Design review of a nanobody against a Flavobacteriales SPOR domain

This site on a SPOR domain-containing protein from a Flavobacteriales bacterium poses a mixed chemical problem. Its helical part is rich in lysine, glutamate and glutamine, while its strands set aromatic rings among polar groups. A binder has to cover the nonpolar surface and supply partners for any polar atoms it takes out of water.

Target sequence: MRTIHTLTICYFLSFLLTGQENIRIKHISPKINDIIKLNQAKQANKKIEVYSIQLKSSELPETIKKIKNKYSNLFPAELINEVFEPPYFKIITGAYLDSKIAEKKLQEIQKKFKSAFILKRELTIDEFKRHLE

Starting nanobody: QVQLQESGGGLVQPGGSLRLSCSASGSVFNIQRMGWYRQALGKQRELVANIGIYGYIKYIDSVKGRFTISRDNAKNMVYLQMNSLKPEDTAVYFCNALIVIQTPPRELEEYWGQGTQVTVSS

The two are predicted to dock like this:
């Protein structure tokens, strides 16, 4: 009966991926379902490296608020991340996979934000998707 | 502190070549952009060429095809190979760099060299 369990596991896997209804599930342990859930969680937590633009770093919340407002007025659809690295607040925007796109964007941003620069950072897939809107 | 040091200027005849070098030294985290500006007598300083941290290059139109900018990140160096030099290329050439300094909060700062004279004359 181990051969039947192997085939049932394959059909169950196919049903989850393709929506097929040809799955017989007998004593298939919940271990297969747990493995599928763990793999899905690993993919959701997977980190990717992106190019981003730091707009400003300051100890002063008023400076940070002013720069965030200025950026949002010029680029209203773009997400701004605030990162606290004591005693500094850092304002970072963008999540680009292509360094050439990031450098082109930086040159546009630097016309109004002279201290802006490119950095690399890691984002989860969920964080990256928020930059796509 | 960061310092920029230029070298390679001089006197050359029309059609000649020169290679300018600039090194950055000091408290450097990374160099976002390096490049060259020039200022002829009685004129405003103008961009000649720059090169970004990931290799994005700009030239002014009057030097395209004659000048080549390159960068050695390991040595914090930028080079300008100037070929087919013309009398109108005569100027003081300044190294320029946009540098993130090592000291927190790691902000972008602009640095200039003292300049090196390039003279193209018969």
């Amino acid at each position: 009966m181990r051969t039947i369990h192997t085939l049932t596991i394959c059909y169950f896997l196919s049903f989850l991926l393709t929506g097929q209804e040809n799955i017989r599930i007998k004593h298939i342990s919940p271990k297969i379902n747990d493995i599928i859930k763990l793999n899905q969680a690993k993919q959701a937590n997977k980190k990717i490296e992106v190019y981003s633009i730091q707009l400003k770093s300051s100890e002063l919340p008023e400076t940070i608020k002013k720069i965030k407002n200025k950026y949002s007025n010029l680029f209203p659809a773009e997400l701004i991340n605030e990162v606290f690295e004591p005693p500094y607040f850092k304002i970072i925007t963008g999540a680009y996979l292509d360094s050439k796109i990031a450098e082109k964007k930086l040159q546009e941003i630097q016309k109004k934000f002279k201290s802006a620069f490119i950095l690399k950072r890691e984002l989860t897939i969920d964080e990256f998707k928020r930059h796509l809107e | 502190q960061v310092q920029l040091q230029e070298s390679g200027g001089g006197l050359v005849q029309p059609g000649g070549s020169l290679r300018l070098s600039c090194s950055a030294s000091g408290s450097v985290f990374n160099i976002q952009r390096m490049g060259w500006y020039r200022q002829a007598l009685g004129k405003q300083r103008e961009l000649v060429a720059n090169i970004g941290i990931y290799g994005y290059i700009k030239y002014i139109d009057s030097v395209k095809g004659r000048f080549t900018i390159s960068r050695d990140n390991a040595k914090n160096m930028v080079y300008l190979q100037m070929n087919s030099l013309k009398p109108e290329d005569t100027a003081v050439y300044f190294c320029n760099a946009l540098i993130v300094i090592q000291t927190p909060p790691r902000e972008l700062e602009e640095y200039w060299g003292q300049g090196t004279q390039v003279t193209v004359s018969s």

All structures and effects on binding are computed, and none has been tested experimentally. Numbering is sequential along each chain, with no antibody scheme applied. Residues belong to the nanobody unless identified as the target's. Each step mutates the template, the best design so far.

At the start, CDR2 lies against target Glu103 and Gln107. CDR1 reaches target Gln110, Phe117 and Ile118, and CDR3 covers target Tyr88, Ser115 and Phe117.

The first step puts asparagine in place of Gln32, arginine in place of Ile53, alanine in place of Pro105 and proline in place of Arg106. Predicted affinity decreases sharply, and no reliable complex emerges. Gln32 hydrogen-bonds to the backbone of target Ile118, which a shorter asparagine might not reach, but any of the four could be responsible.

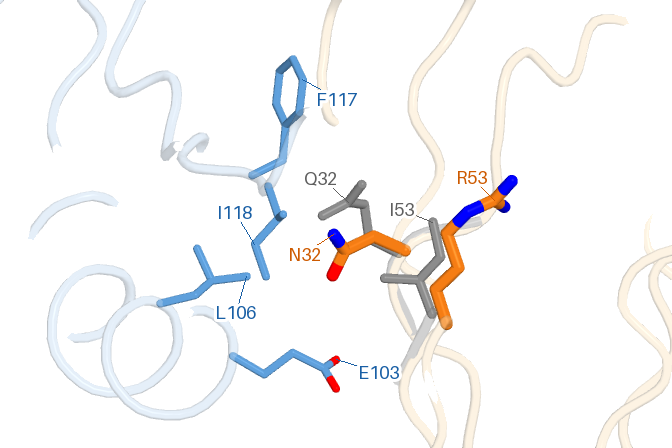
Asparagine 32 and arginine 53 overlaid on the template pose, with old side chains gray, new ones orange, and target Glu103, Phe117 and Ile118 blue. Only one of the repeated predictions is pictured each time, with dashes for its possible hydrogen bonds; a bond that most other predictions lack is treated as absent in the text.

With alanine in place of Gly52 and phenylalanine in place of Leu108, the design ranks far worse and cannot be placed with confidence. In the template, Gly52 grazes target Glu103 and Leu108 rests on target Ser115 and Phe117. Both mutations add bulk, so crowding is plausible.

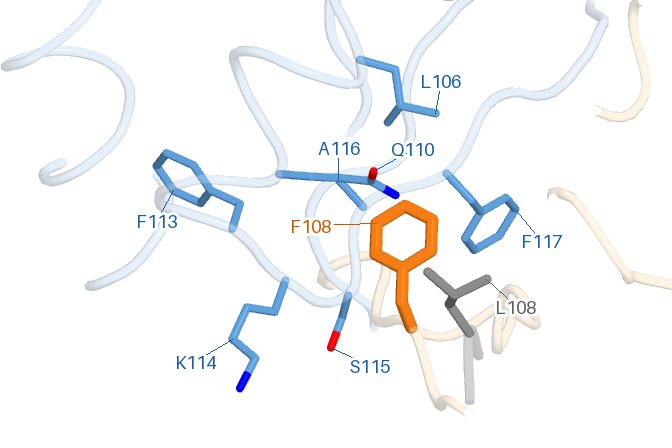
Phenylalanine in place of Leu108, overlaid near target Ser115 and Phe117.

Methionine in place of Ile53, with asparagine in place of Arg106, is expected to help, and this becomes the template. Position 53 keeps its backbone hydrogen bond to target Glu103, position 106 stays peripheral, and Asn50 gains a hydrogen bond to target Gln107. The benefit may therefore be indirect, through the seating of CDR2.

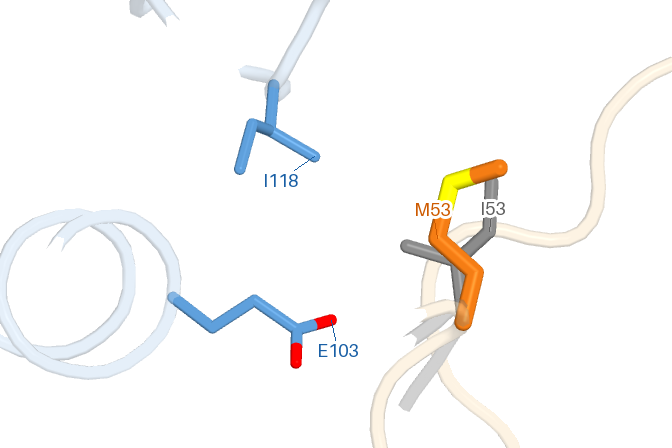
Methionine in place of Ile53, with target Glu103 and Ile118.

Next come isoleucine in place of Arg33, alanine in place of both Gln102 and Leu108, and asparagine in place of Pro104. The variant ranks far worse. It gives up the arginine that hydrogen-bonds to target Gln110 and trims a side chain lying on target Phe117, but without a dependable structure the cause stays open.

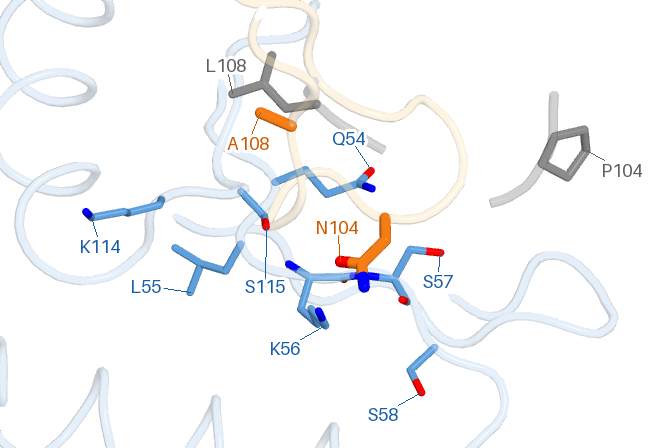
Alanine 108 and asparagine 104, overlaid near target Lys56, Ser57 and Ser115.

Glutamate in place of Gly52, tyrosine in place of Leu98, glutamine in place of Pro104 and arginine in place of Leu108 are together expected to hurt badly. Glu52 hydrogen-bonds to target Gln107, and Arg108 to target Gln110 and Ala116. However, Glu52 also brings a negative charge close to target Glu103, and that repulsion may outweigh the new bonds.

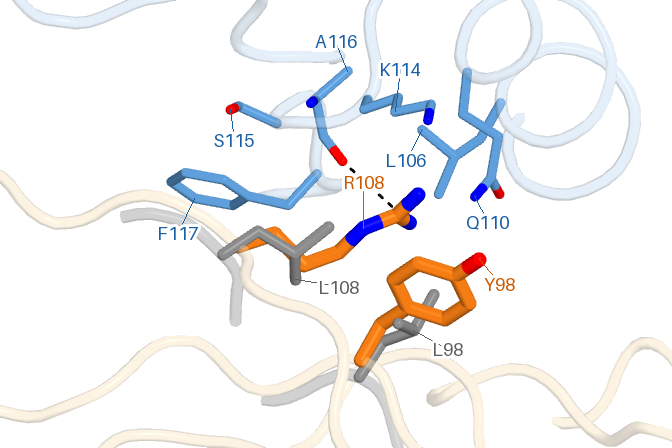
Arginine 108 and tyrosine 98, with target Gln110, Ala116 and Phe117.

The next step puts histidine in place of Asn50, arginine in place of both Gly52 and Pro105, and glycine in place of Tyr54. Predicted affinity decreases steeply. Arg52 forms a salt bridge with target Glu103, but the ring that lay against target Tyr51, Ser99, Glu103, Ile118 and Lys120 is gone. Arg33, Asn50 and Met53 also lose their hydrogen bonds. Complementary charge and several new backbone bonds apparently cannot repay those losses.

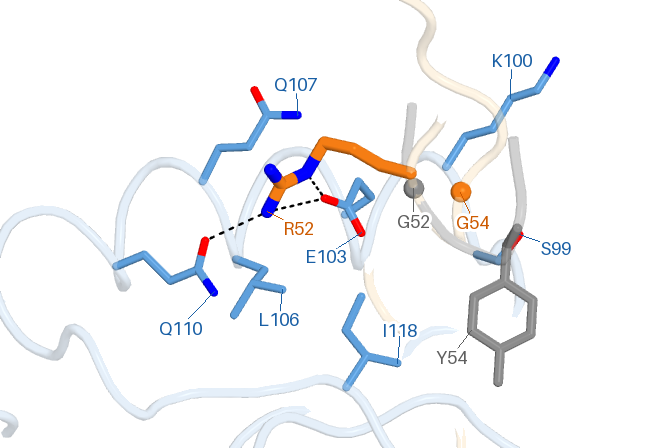
Glycine 54 and arginine 52, with target Ser99, Glu103 and Gln110.

With leucine in place of both Phe29 and Ile101, and alanine in place of Leu108, the design ranks better, and all three are carried forward. Neither new leucine has a steady target contact. Ala108 still lies on target Ser115 and Phe117 and adds a backbone-to-backbone hydrogen bond with that serine. Its neighbor Glu107 gains a salt bridge to target Lys56 and a bond to the backbone of target Ser57, while Leu98 settles on target Gln110. The smaller side chain may let CDR3 approach more closely, although the same alanine appeared in an earlier losing combination and the leucines may help shape the loops.

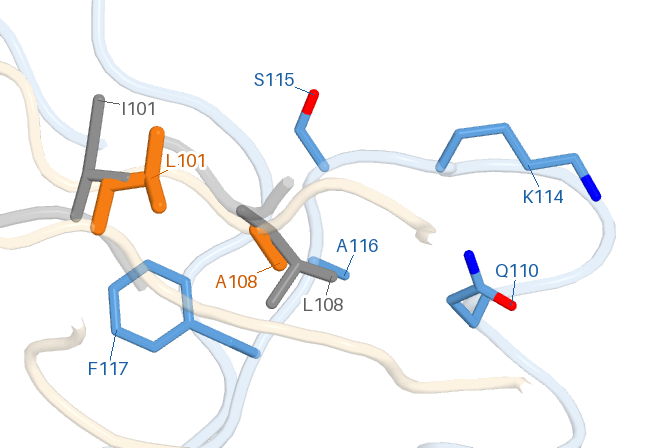
Alanine 108 and leucine 101, with target Gln110, Ser115 and Phe117.

Histidine in place of Tyr54, aspartate in place of Gly55, phenylalanine in place of Tyr56 and threonine in place of Pro104 give a large decrease in predicted affinity. The model finds no convincing placement. Template residues 54 to 56 all hydrogen-bond to target Glu103 through their backbone, so an aspartate among them could repel the carboxylate they hold.

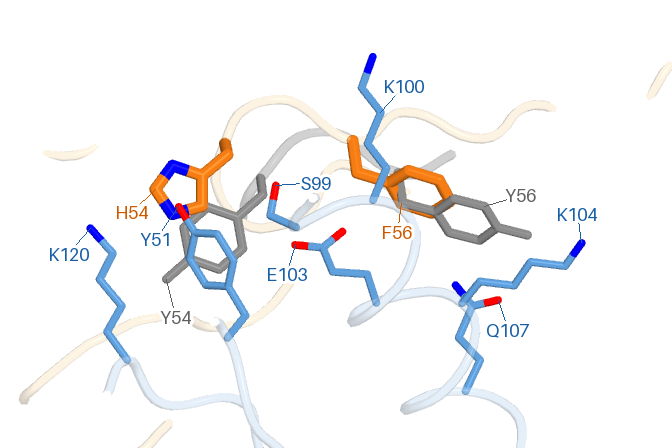
Histidine 54 and phenylalanine 56, overlaid near target Tyr51, Glu103 and Lys104.

A variant with alanine in place of both Gly52 and Glu107, and valine in place of Gly55, ranks far worse. Ala52 and Val55 add contact with the target helix, but Ala107 loses the links to target Lys56 and Ser57, and the hydrogen bonds of Asn50 and Ala108 disappear. Losing the salt bridge probably contributes, though it is not tested alone.

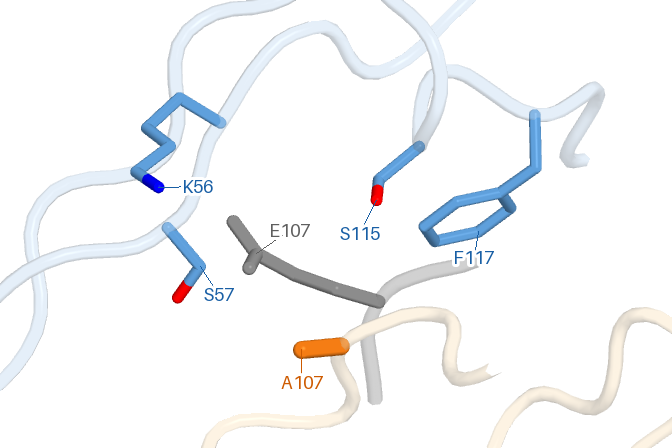
Alanine in place of Glu107, with target Lys56, Ser57 and Ser115.

Alanine in place of Gly52, leucine in place of Gly55 and asparagine in place of Tyr56 are expected to hurt. Asn56 hydrogen-bonds to target Glu103, but the backbone bonds from positions 53 and 55 are lost, as is the tyrosine's cover over target Lys104 and Gln107. One polar side chain seems a poor exchange for a loop shaped around the carboxylate.

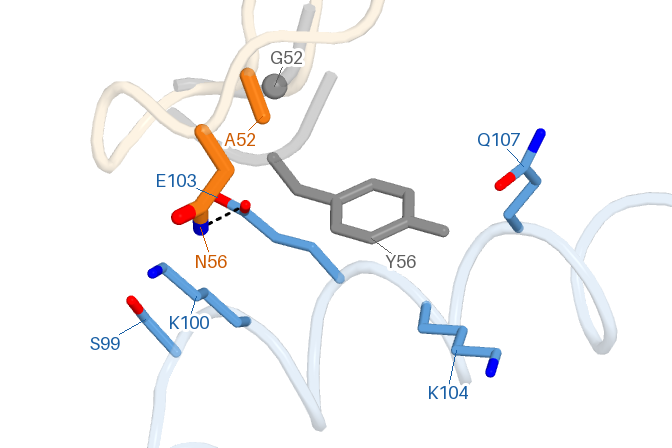
Asparagine 56 and alanine 52, with target Lys100, Glu103 and Gln107.

The following step puts serine in place of Asn30, valine in place of Ile31, isoleucine in place of Arg33 and arginine in place of Lys58. Predicted affinity increases, and the template takes all four. Ile33 trades a hydrogen bond to target Gln110 for packing against target Leu106 and Gln107, a reasonable setting for a branched nonpolar residue. Arg58 lies against that same Gln107 and hydrogen-bonds to it, where lysine only brushed it. Positions 30 and 31 make no steady contact, so 33 and 58 are the likelier contributors.

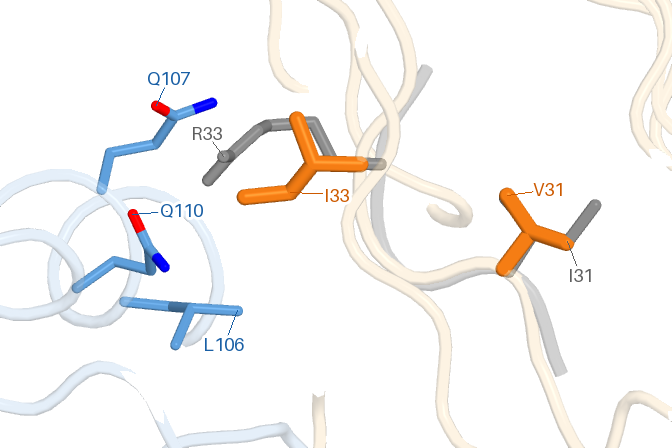
Isoleucine 33 and valine 31, with target Leu106, Gln107 and Gln110.

Tryptophan in place of Pro104, with isoleucine in place of Glu107, ranks far worse and leaves the binding mode uncertain. Isoleucine cannot pair with the charge of target Lys56, and tryptophan may not fit where proline meets target Tyr88.

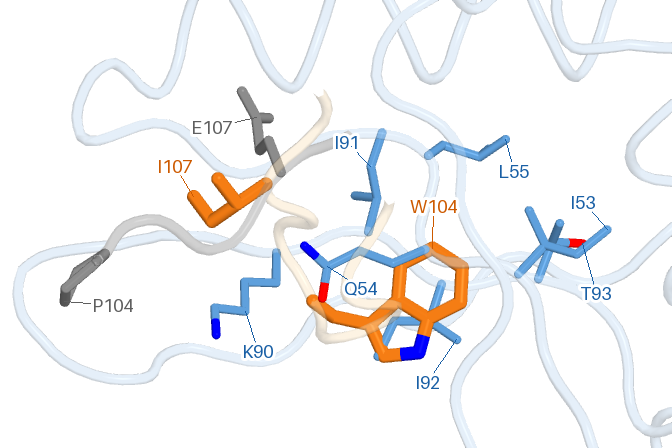
Isoleucine 107 and tryptophan 104, overlaid near target Gln54, Leu55 and Lys90.

Leucine in place of Gln32, threonine in place of Asn50 and methionine in place of Ala108 are expected to hurt severely. No trustworthy complex results. In the template these positions hydrogen-bond to target Ile118, Gln107 and Ser115, respectively. Leucine lacks the amide for the first bond, threonine may fall short of the second, and methionine's bulk could disturb the third.

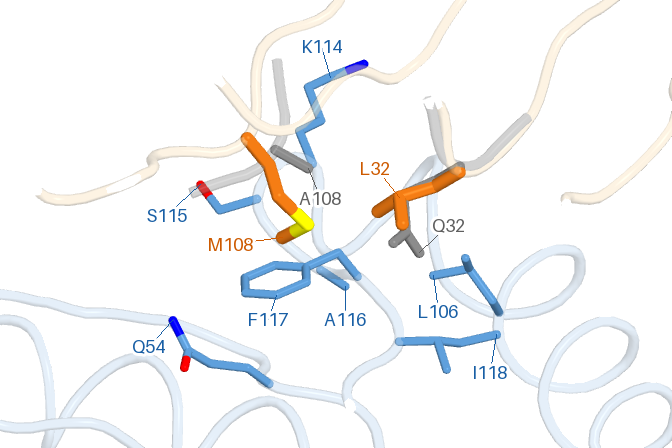
Methionine 108 and leucine 32, overlaid near target Ser115, Phe117 and Ile118.

With glutamate in place of Gly52, phenylalanine in place of Tyr56, isoleucine in place of Arg58 and glutamine in place of Pro105, predicted affinity decreases greatly. The pose is unresolved, but an acid near target Glu103 is again suspect, and isoleucine cannot make arginine's hydrogen bond to target Gln107.

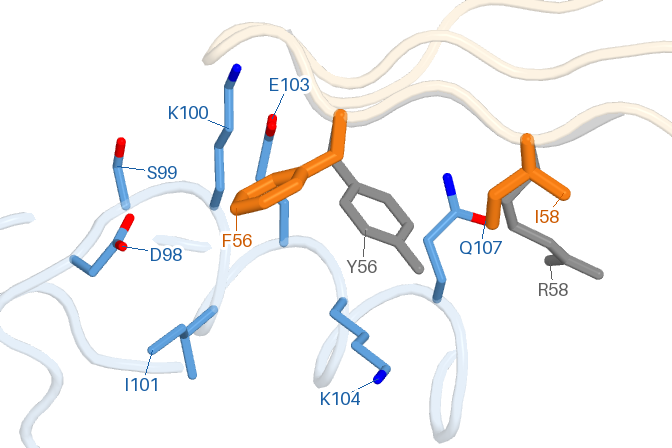
Phenylalanine 56 and isoleucine 58, overlaid near target Glu103, Lys104 and Gln107.

Glycine in place of Pro105 and histidine in place of Asn106 leave predicted affinity about the same, so the template stays. Proline's contact with target Tyr88 gives way to backbone hydrogen bonds from Gly105 to target Ser57 and from His106 to target Gln54, apparently an even trade.

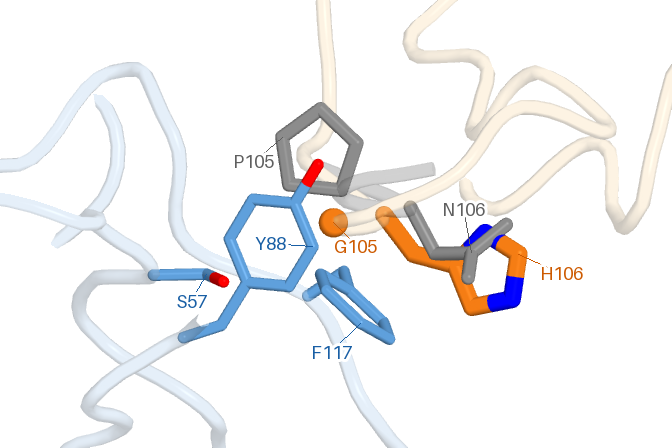
Glycine 105 and histidine 106, with target Ser57, Tyr88 and Phe117.

A design with valine in place of Gln32, lysine in place of Ile33 and leucine in place of Arg58 ranks worse. Val32 still touches target Phe117 but loses the bond to target Ile118. Lys33 exchanges packing for a bond to target Gln110, and both Leu58 and Asn50 let go of target Gln107. Thinner contact around that glutamine may explain part of the decline.

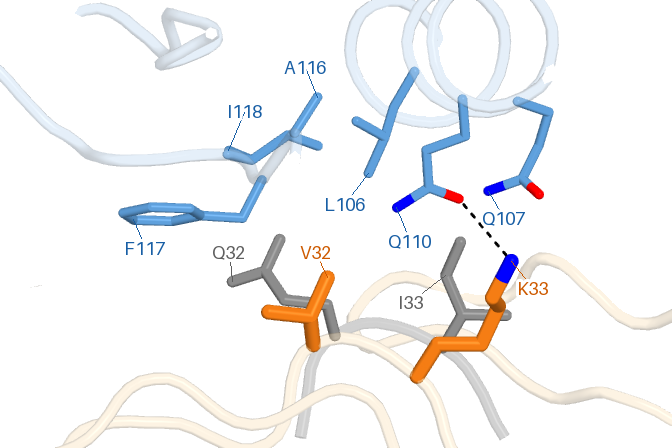
Valine 32 and lysine 33, with target Gln107, Gln110, Phe117 and Ile118.

The best design is the template from the eleventh step, which ranks far better than the start and has a confidently predicted interface. It carries Leu29, Ser30, Val31, Ile33, Met53, Arg58, Leu101, Asn106 and Ala108.

Final nanobody: QVQLQESGGGLVQPGGSLRLSCSASGSVLSVQIMGWYRQALGKQRELVANIGMYGYIRYIDSVKGRFTISRDNAKNMVYLQMNSLKPEDTAVYFCNALIVLQTPPNEAEEYWGQGTQVTVSS

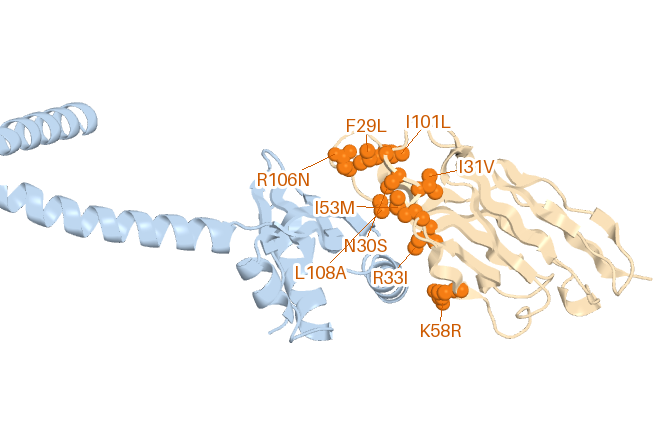
The final complex, with the target pale blue, the nanobody pale orange and side chains that differ from the start as orange spheres.

On the helical side, the predictions favor holding target Glu103 with the backbone of residues 53 to 56, with Tyr54 and Tyr56 covering the surface around it. They favor hydrogen-bonding side chains at 50 and 58 for target Gln107, a nonpolar Ile33 against target Leu106, and Leu98 against target Gln110.

Toward the strands, they favor the Gln32 amide for the backbone of target Ile118, Val100 on target Phe117, a small residue at 108 beside target Ser115, and an acid at 107 for target Lys56. Pro104 and Pro105 meet target Tyr88, though positions 105 and 106 tolerate some change.

The predictions argue against acids near target Glu103 and against nonpolar replacements at 32, 58 or 107. Every variant that replaces Gly52, Tyr54, Gly55, Tyr56 or Pro104 also ranks worse. Because all mutations come in combinations, each of these single-position preferences remains an inference.